Designing a minibinder against an SCP2 domain

The target is an SCP2 domain-containing protein from Eubacteriales.

Target sequence: MTYQEIFEKAKNIFMKSDVSGIQEKLAFQFDIVGEGEGIFYAEVKDGVLSVEPYEYYDRDAVFTCTAEVLFKIAEGKLDPVMAFTLGKLKVDGSIEKALKIKDMIRNAEE

Starting minibinder: GEEEEAVAEEIENQEVTVESIRAGMANFRENSRVVEDLERKLEAALAAAGGEESRARVEELRRNLEEMRRGNKINYRIILRMEAKLAAQQ

This is the structural model for those sequences.
Amino acid sequence: MTYQEIFEKAKNIFMKSDVSGIQEKLAFQFDIVGEGEGIFYAEVKDGVLSVEPYEYYDRDAVFTCTAEVLFKIAEGKLDPVMAFTLGKLKVDGSIEKALKIKDMIRNAEE
Amino acid sequence: GEEEEAVAEEIENQEVTVESIRAGMANFRENSRVVEDLERKLEAALAAAGGEESRARVEELRRNLEEMRRGNKINYRIILRMEAKLAAQQ
Repeated sequence: MTYQEIFEKAKNIFMKSDVSGIQEKLAFQFDIVGEGEGIFYAEVKDGVLSVEPYEYYDRDAVFTCTAEVLFKIAEGKLDPVMAFTLGKLKVDGSIEKALKIKDMIRNAEE
Repeated sequence: GEEEEAVAEEIENQEVTVESIRAGMANFRENSRVVEDLERKLEAALAAAGGEESRARVEELRRNLEEMRRGNKINYRIILRMEAKLAAQQ
């Protein structure tokens, strides 16, 4: 997959999430490595989720992983804490805030 | 299955080398530091005593700590199995 295809898929998955329960600002940068490498960010601010194909210098944490790992996490097939402890997901920045990624990707789809 | 069976299955599909065991040990050490940091934050939150917000923060920290401890234990089991697999390859 190209970076653009990866970004569009990730954005589609993230934008399905119900983030209305998140009352704080959360900003995460995603550094995709391997095939289709590139950077994008996801931000929740005032209950609104934004996903853009840009760097975000005021991020709380940076997640580094392959596109495959990202999609498994977003689709609920791989727990992000498990991915981190197994070394499939690298986290730089605030670990405490990074743990809230589960709330950002909580799928409203049942 | 008693252990995290999906994790055990991953080990069977991976090539085991000294390098992969070394990487697993590095992850274990990093995870242990995160657990220790969460333990310190939980202790501070309990000492801060407060109303509903303080209880919510304590609950969040307890949940996060439990999840990180579980992941760290699984990682340790993976390392042990990798060491055993490498020894069997001689």

Every structure and every change in binding described here comes from computation, not from measurement.

1. Q: What do L61N and I78W do to the starting binder? A: Predicted affinity decreases sharply, so the start remains the working design. Binder L61 and I78, both on helix 3, only graze target E96 and L86 respectively. The variant has no reliable bound structure, and such light contacts do not explain why.

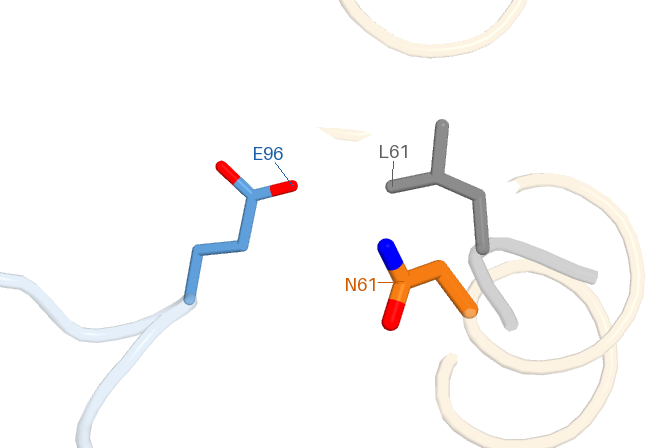
L61N near target E96, overlaid on the earlier pose, with the old side chain gray, the new one orange and the target blue. Here and below, any dashes link polar atoms that lie close in one sampled model; the discussion ignores those that don't recur across predictions.

2. Q: What about E30Q with E60K? A: The pair is predicted to be strongly deleterious and is dropped. Binder E30 brushes target F84, while binder E60 forms a salt bridge with target K100. Swapping that attraction for repulsion could explain why no convincing complex emerges.

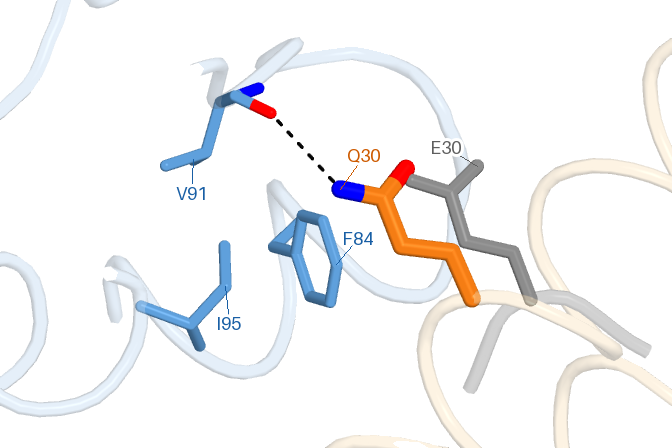
E30Q beside target F84, V91 and I95.

3. Q: How do N27Q, L38F and L61F fare? A: Predicted affinity increases, and this becomes the working design. On helix 2, the longer Q27 shifts its hydrogen bond from the backbone of target L86 to that of F84, and rests against G87. Both phenylalanines pack where leucines hardly reached: F38 against target E96 and L99, F61 against E96. Helix 1 also gains contacts, although the salt bridges to target K88 and K100 are lost.

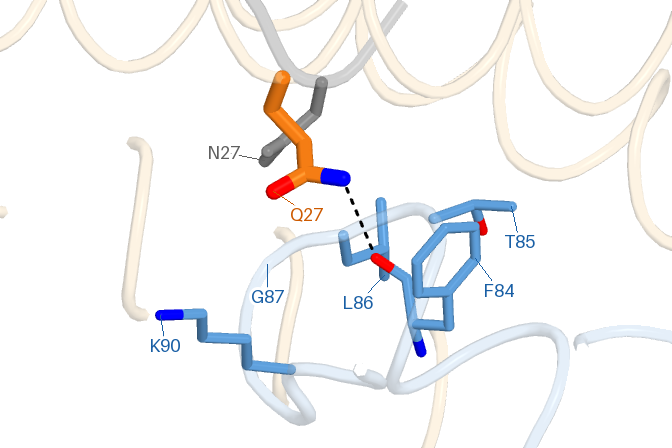
N27Q with target F84, T85, L86, G87 and K90.

4. Q: What follows from M68L and N75Q on helix 3? A: They are predicted to improve binding, and both are carried forward. Binder L68 keeps methionine's contact with target V81 and trades L99 for F84. Binder Q75 packs against target L86, which asparagine only skimmed, and the bridge to target K88 returns. A closer fit to this hydrophobic patch may outweigh the packing that helix 1 gives up.

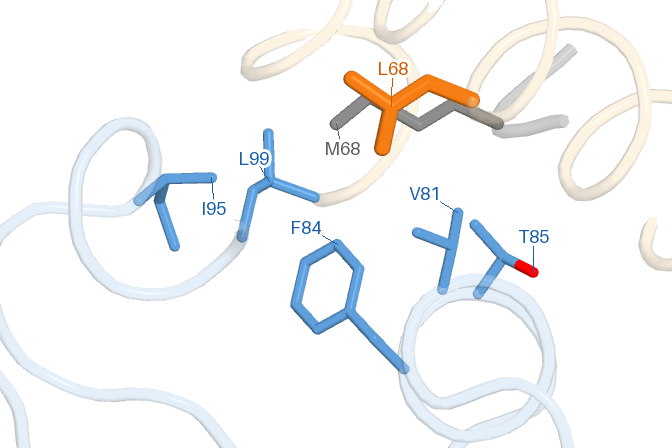
M68L among target V81, F84, T85, I95 and L99.

5. Q: What happens with V7L, E67V, L68F and R70A? A: Predicted affinity decreases, and the working design stands. Binder L7 and F68 touch more of the target, and position 70 stays peripheral. However, V67 cannot keep the salt bridge to target K102, and the one to target K88 also disappears. The extra packing may not repay these losses.

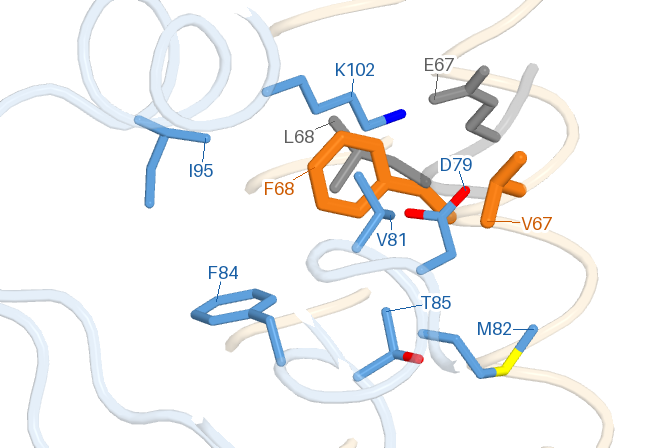
L68F and E67V near target V81, F84, T85 and K102.

6. Q: And K41L, L68I, G71A and Q75E? A: This set is computed to be highly unfavorable, with no trustworthy placement on the target. Losing binder K41 removes a salt bridge to target E96. The other substitutions alter shape, bulk and charge opposite the target stretch from V81 to L86, so the blame cannot be assigned.

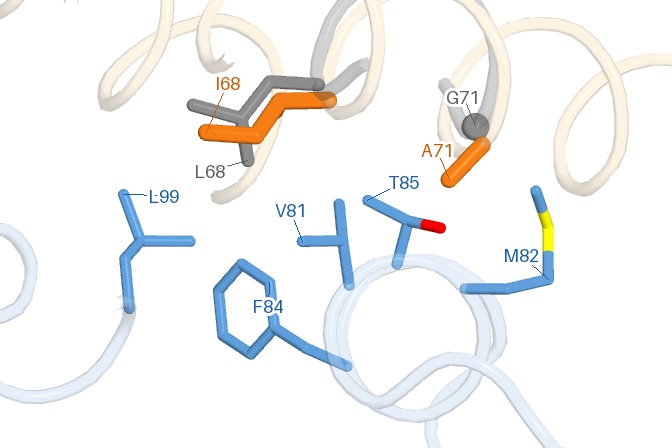
L68I and G71A overlaid on the earlier pose, near target V81, M82, F84 and T85.

7. Q: What is the effect of Q27D plus G71S? A: They are predicted to impair binding severely, leaving the bound arrangement uncertain. Aspartate cannot donate the hydrogen bond that binder Q27 gives to the backbone of target F84. Serine may also crowd the spot where binder G71 approaches target M82, T85 and L86.

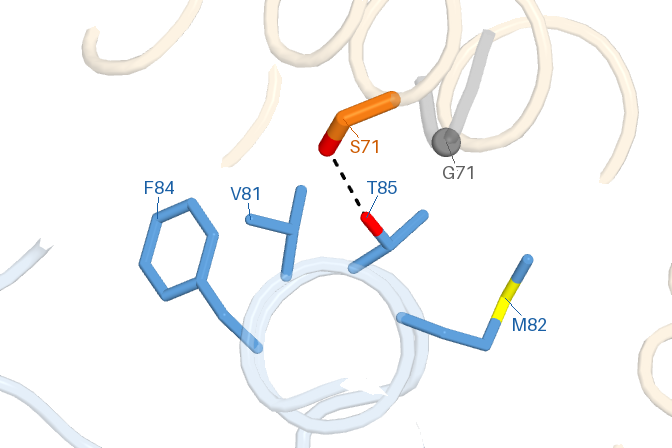
G71S facing target V81, M82, F84 and T85.

8. Q: How does the binder respond to N31D, E60Q and E67L? A: Predicted affinity falls steeply, and no dependable complex is found. In the working design, N31 hydrogen-bonds to the backbone of target T85, E67 pairs with target K102, and E60 barely reaches target K100. The new side chains cannot make the first two interactions, a plausible cause.

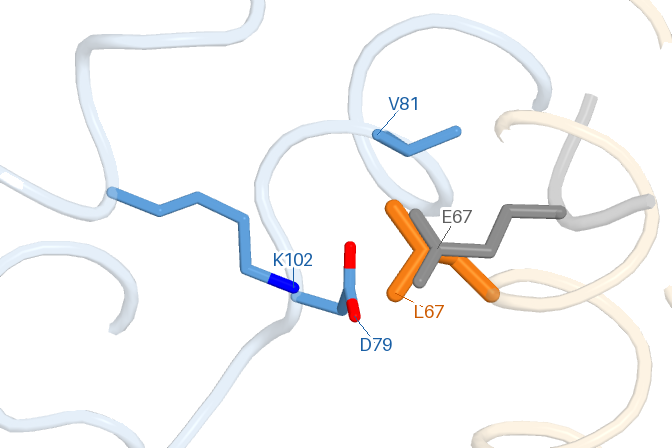
E67L near target D79, V81 and K102.

9. Q: What do E30V, I74F and I78M change? A: They are predicted to be neutral and are not kept. Binder F74 adds target L86 to the existing M82 contact, but V30 loosens from target F84 and M78 finds no lasting partner. Gains and losses may cancel.

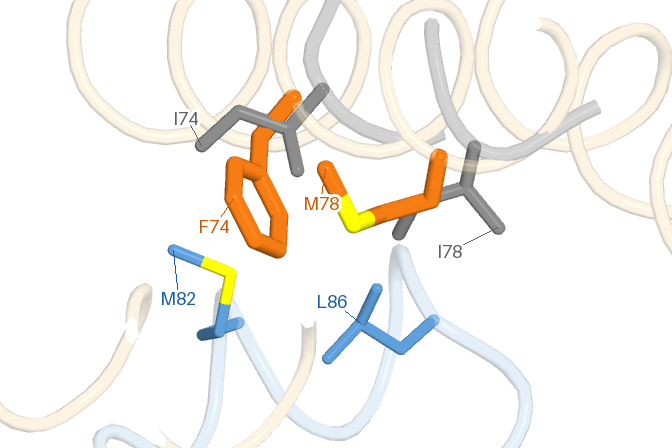
I74F and I78M beside target M82 and L86.

10. Q: What comes of V7W, L68Q and G71M? A: The variant is computed to be very unfavorable and cannot be placed with confidence. Glutamine puts a polar group where binder L68 meets hydrophobic target V81 and F84. Methionine and tryptophan add bulk near target L86 that may not fit.

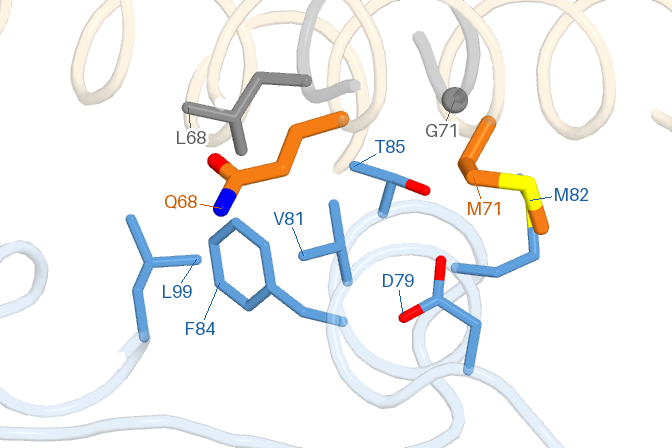
G71M and L68Q overlaid on the earlier pose, near target V81, M82, F84 and T85.

11. Q: How about E3V with Q27K? A: Predicted affinity is essentially unchanged, so the working design stays. Binder V3 gives up a contact with target M82. Binder K27 preserves the hydrogen bond to the backbone of target F84 and packs against T85 and G87, suggesting that another long donor can stand in for glutamine.

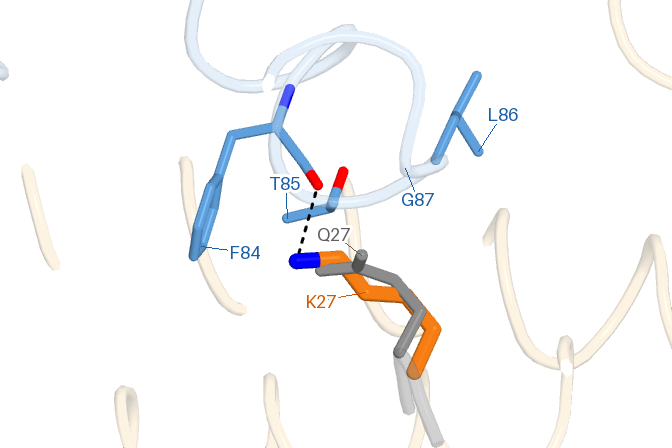
Q27K with target F84, T85, L86 and G87.

12. Q: Where do K41R, F61I and Q75G lead? A: They are predicted to impair binding and are set aside. Binder R41 retains the salt bridge to target E96, but I61 loses touch with that residue and G75 scarcely meets target L86. Lost packing seems the likelier cause.

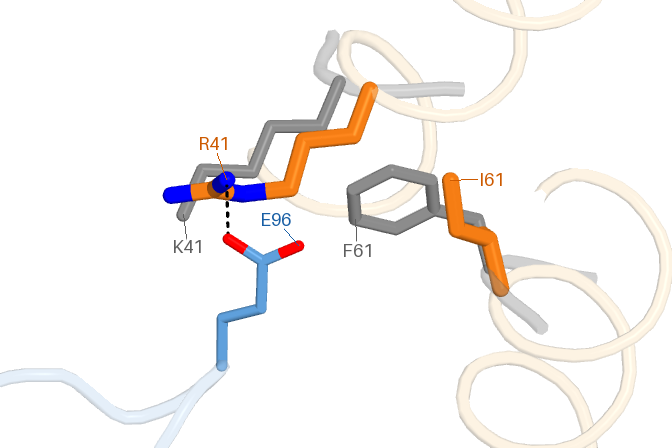
K41R and F61I around target E96.

13. Q: What results from N31R, R57N and N64I? A: Predicted affinity decreases greatly, with no reliable binding geometry. Arginine may be too large for the place binder N31 occupies against target T85, and isoleucine may disturb the fit of binder N64 against target L99. Binder R57 has no stable contact to lose.

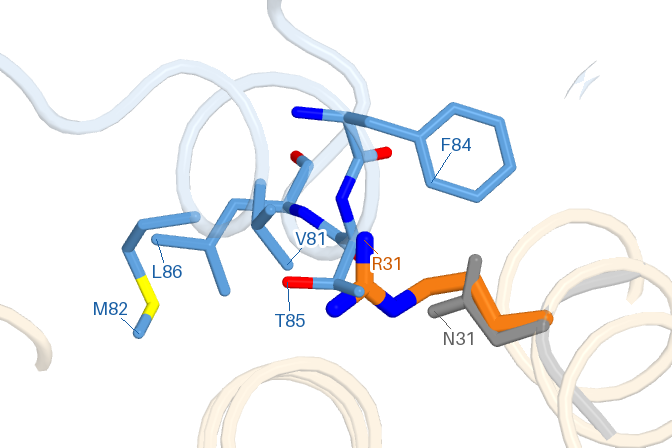
N31R overlaid on the earlier pose, near target F84, T85 and L86.

14. Q: How do N31D, F38L and F61L perform? A: The combination is predicted to be strongly deleterious, and no credible complex results. Aspartate lacks the amide that binder N31 offers the backbone of target T85. The leucines also remove both rings lying against target E96, so either kind of loss could matter.

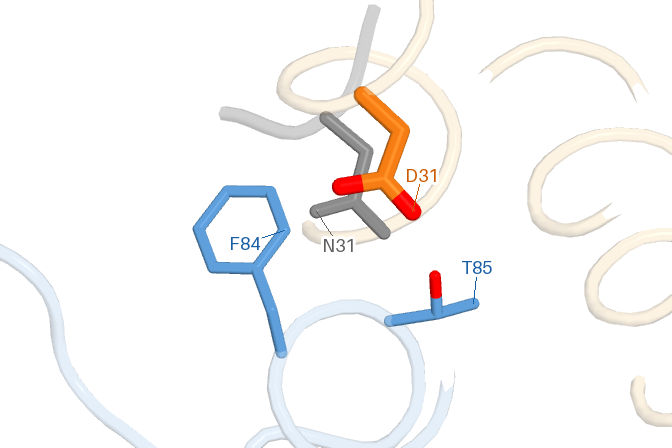
N31D beside target F84 and T85.

15. Q: What about Q27N, F38Y, F61W and E67D? A: Predicted affinity drops by a wide margin. The shorter binder N27 bonds to the backbone of target T85 instead of F84. Binder Y38 loses target I95, W61 only brushes target E96, and D67 keeps the bridge to target K102. Several conservative substitutions may add up to a poor fit.

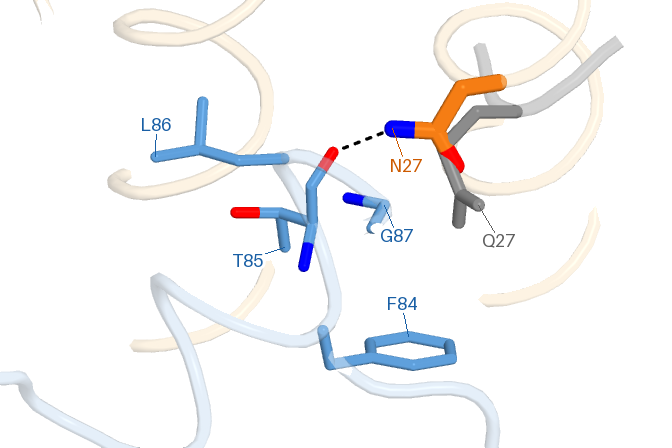
Q27N with target F84, T85, L86 and G87.

16. Q: What do E60D, F61M, R70L and Q75L bring? A: They are predicted to be neutral and are not adopted. Binder positions 60, 61 and 70 now lack steady contacts, and L75 sits loosely by target T85 and L86. A new salt bridge from binder E3 to target K72 may compensate.

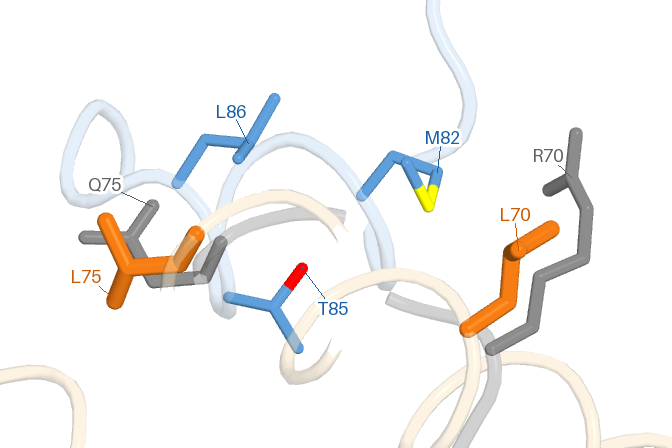
Q75L and R70L near target M82, T85 and L86.

17. Q: How do A6F, Q14I, F61L and E67D fare? A: Together they are predicted to be beneficial, and all are kept. On helix 1, F6 reaches target M82 and L86, where alanine made no lasting contact. Binder D67 holds target V81 and K102 without crowding the like-charged D79, and binder E60 regains target K100, though it nears E96. Binder I14 stays off the interface and L61 only grazes target E96. New packing and better charge pairing may both contribute.

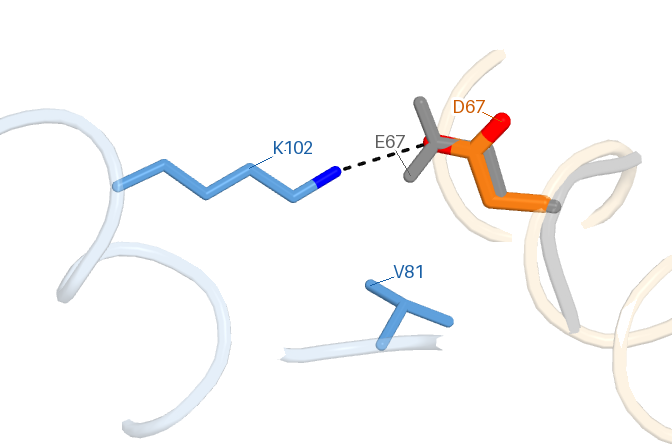
E67D beside target V81 and K102.

The best design combines variants 3, 4 and 17, and is predicted to bind far better than the start, with a confidently modelled interface.

Final sequence: GEEEEFVAEEIENIEVTVESIRAGMAQFRENSRVVEDFERKLEAALAAAGGEESRARVEELRRNLEDLRRGNKIQYRIILRMEAKLAAQQ

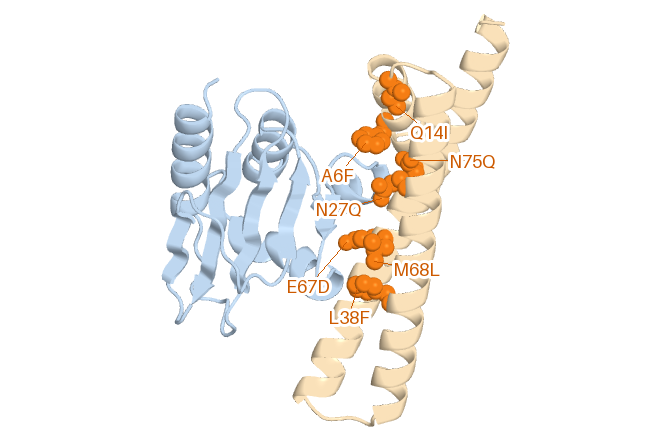
The final complex, with the target pale blue, the binder pale orange and side chains that differ from the start as orange spheres.

What does this target want from a binder? Every variant carries several substitutions, so preferences at single positions are inferences. The predictions favor hydrophobic cover for the target's V81, M82, F84 and L86, supplied by binder F6, V34, L68 and I74 with help from Q75. Binder F38 covers target I95, E96 and L99, while position 61 does not need a ring.

They also favor hydrogen-bond donors facing the target backbone at F84 and T85: a long one, glutamine or lysine, at binder position 27, and asparagine at 31. Binder G71 lies close enough for its own backbone to bond with target T85. Complementary charges complete the site, with binder E10, E60 and D67 meeting target K88, K100 and K102, and binder K41 and R57 meeting target E96.

The predictions argue against replacing binder N31 or G71, since every variant that does so loses its well-defined complex. More tentatively, they disfavor a short side chain at binder position 27, an uncharged one at 67, and a polar, aromatic or beta-branched one at 68.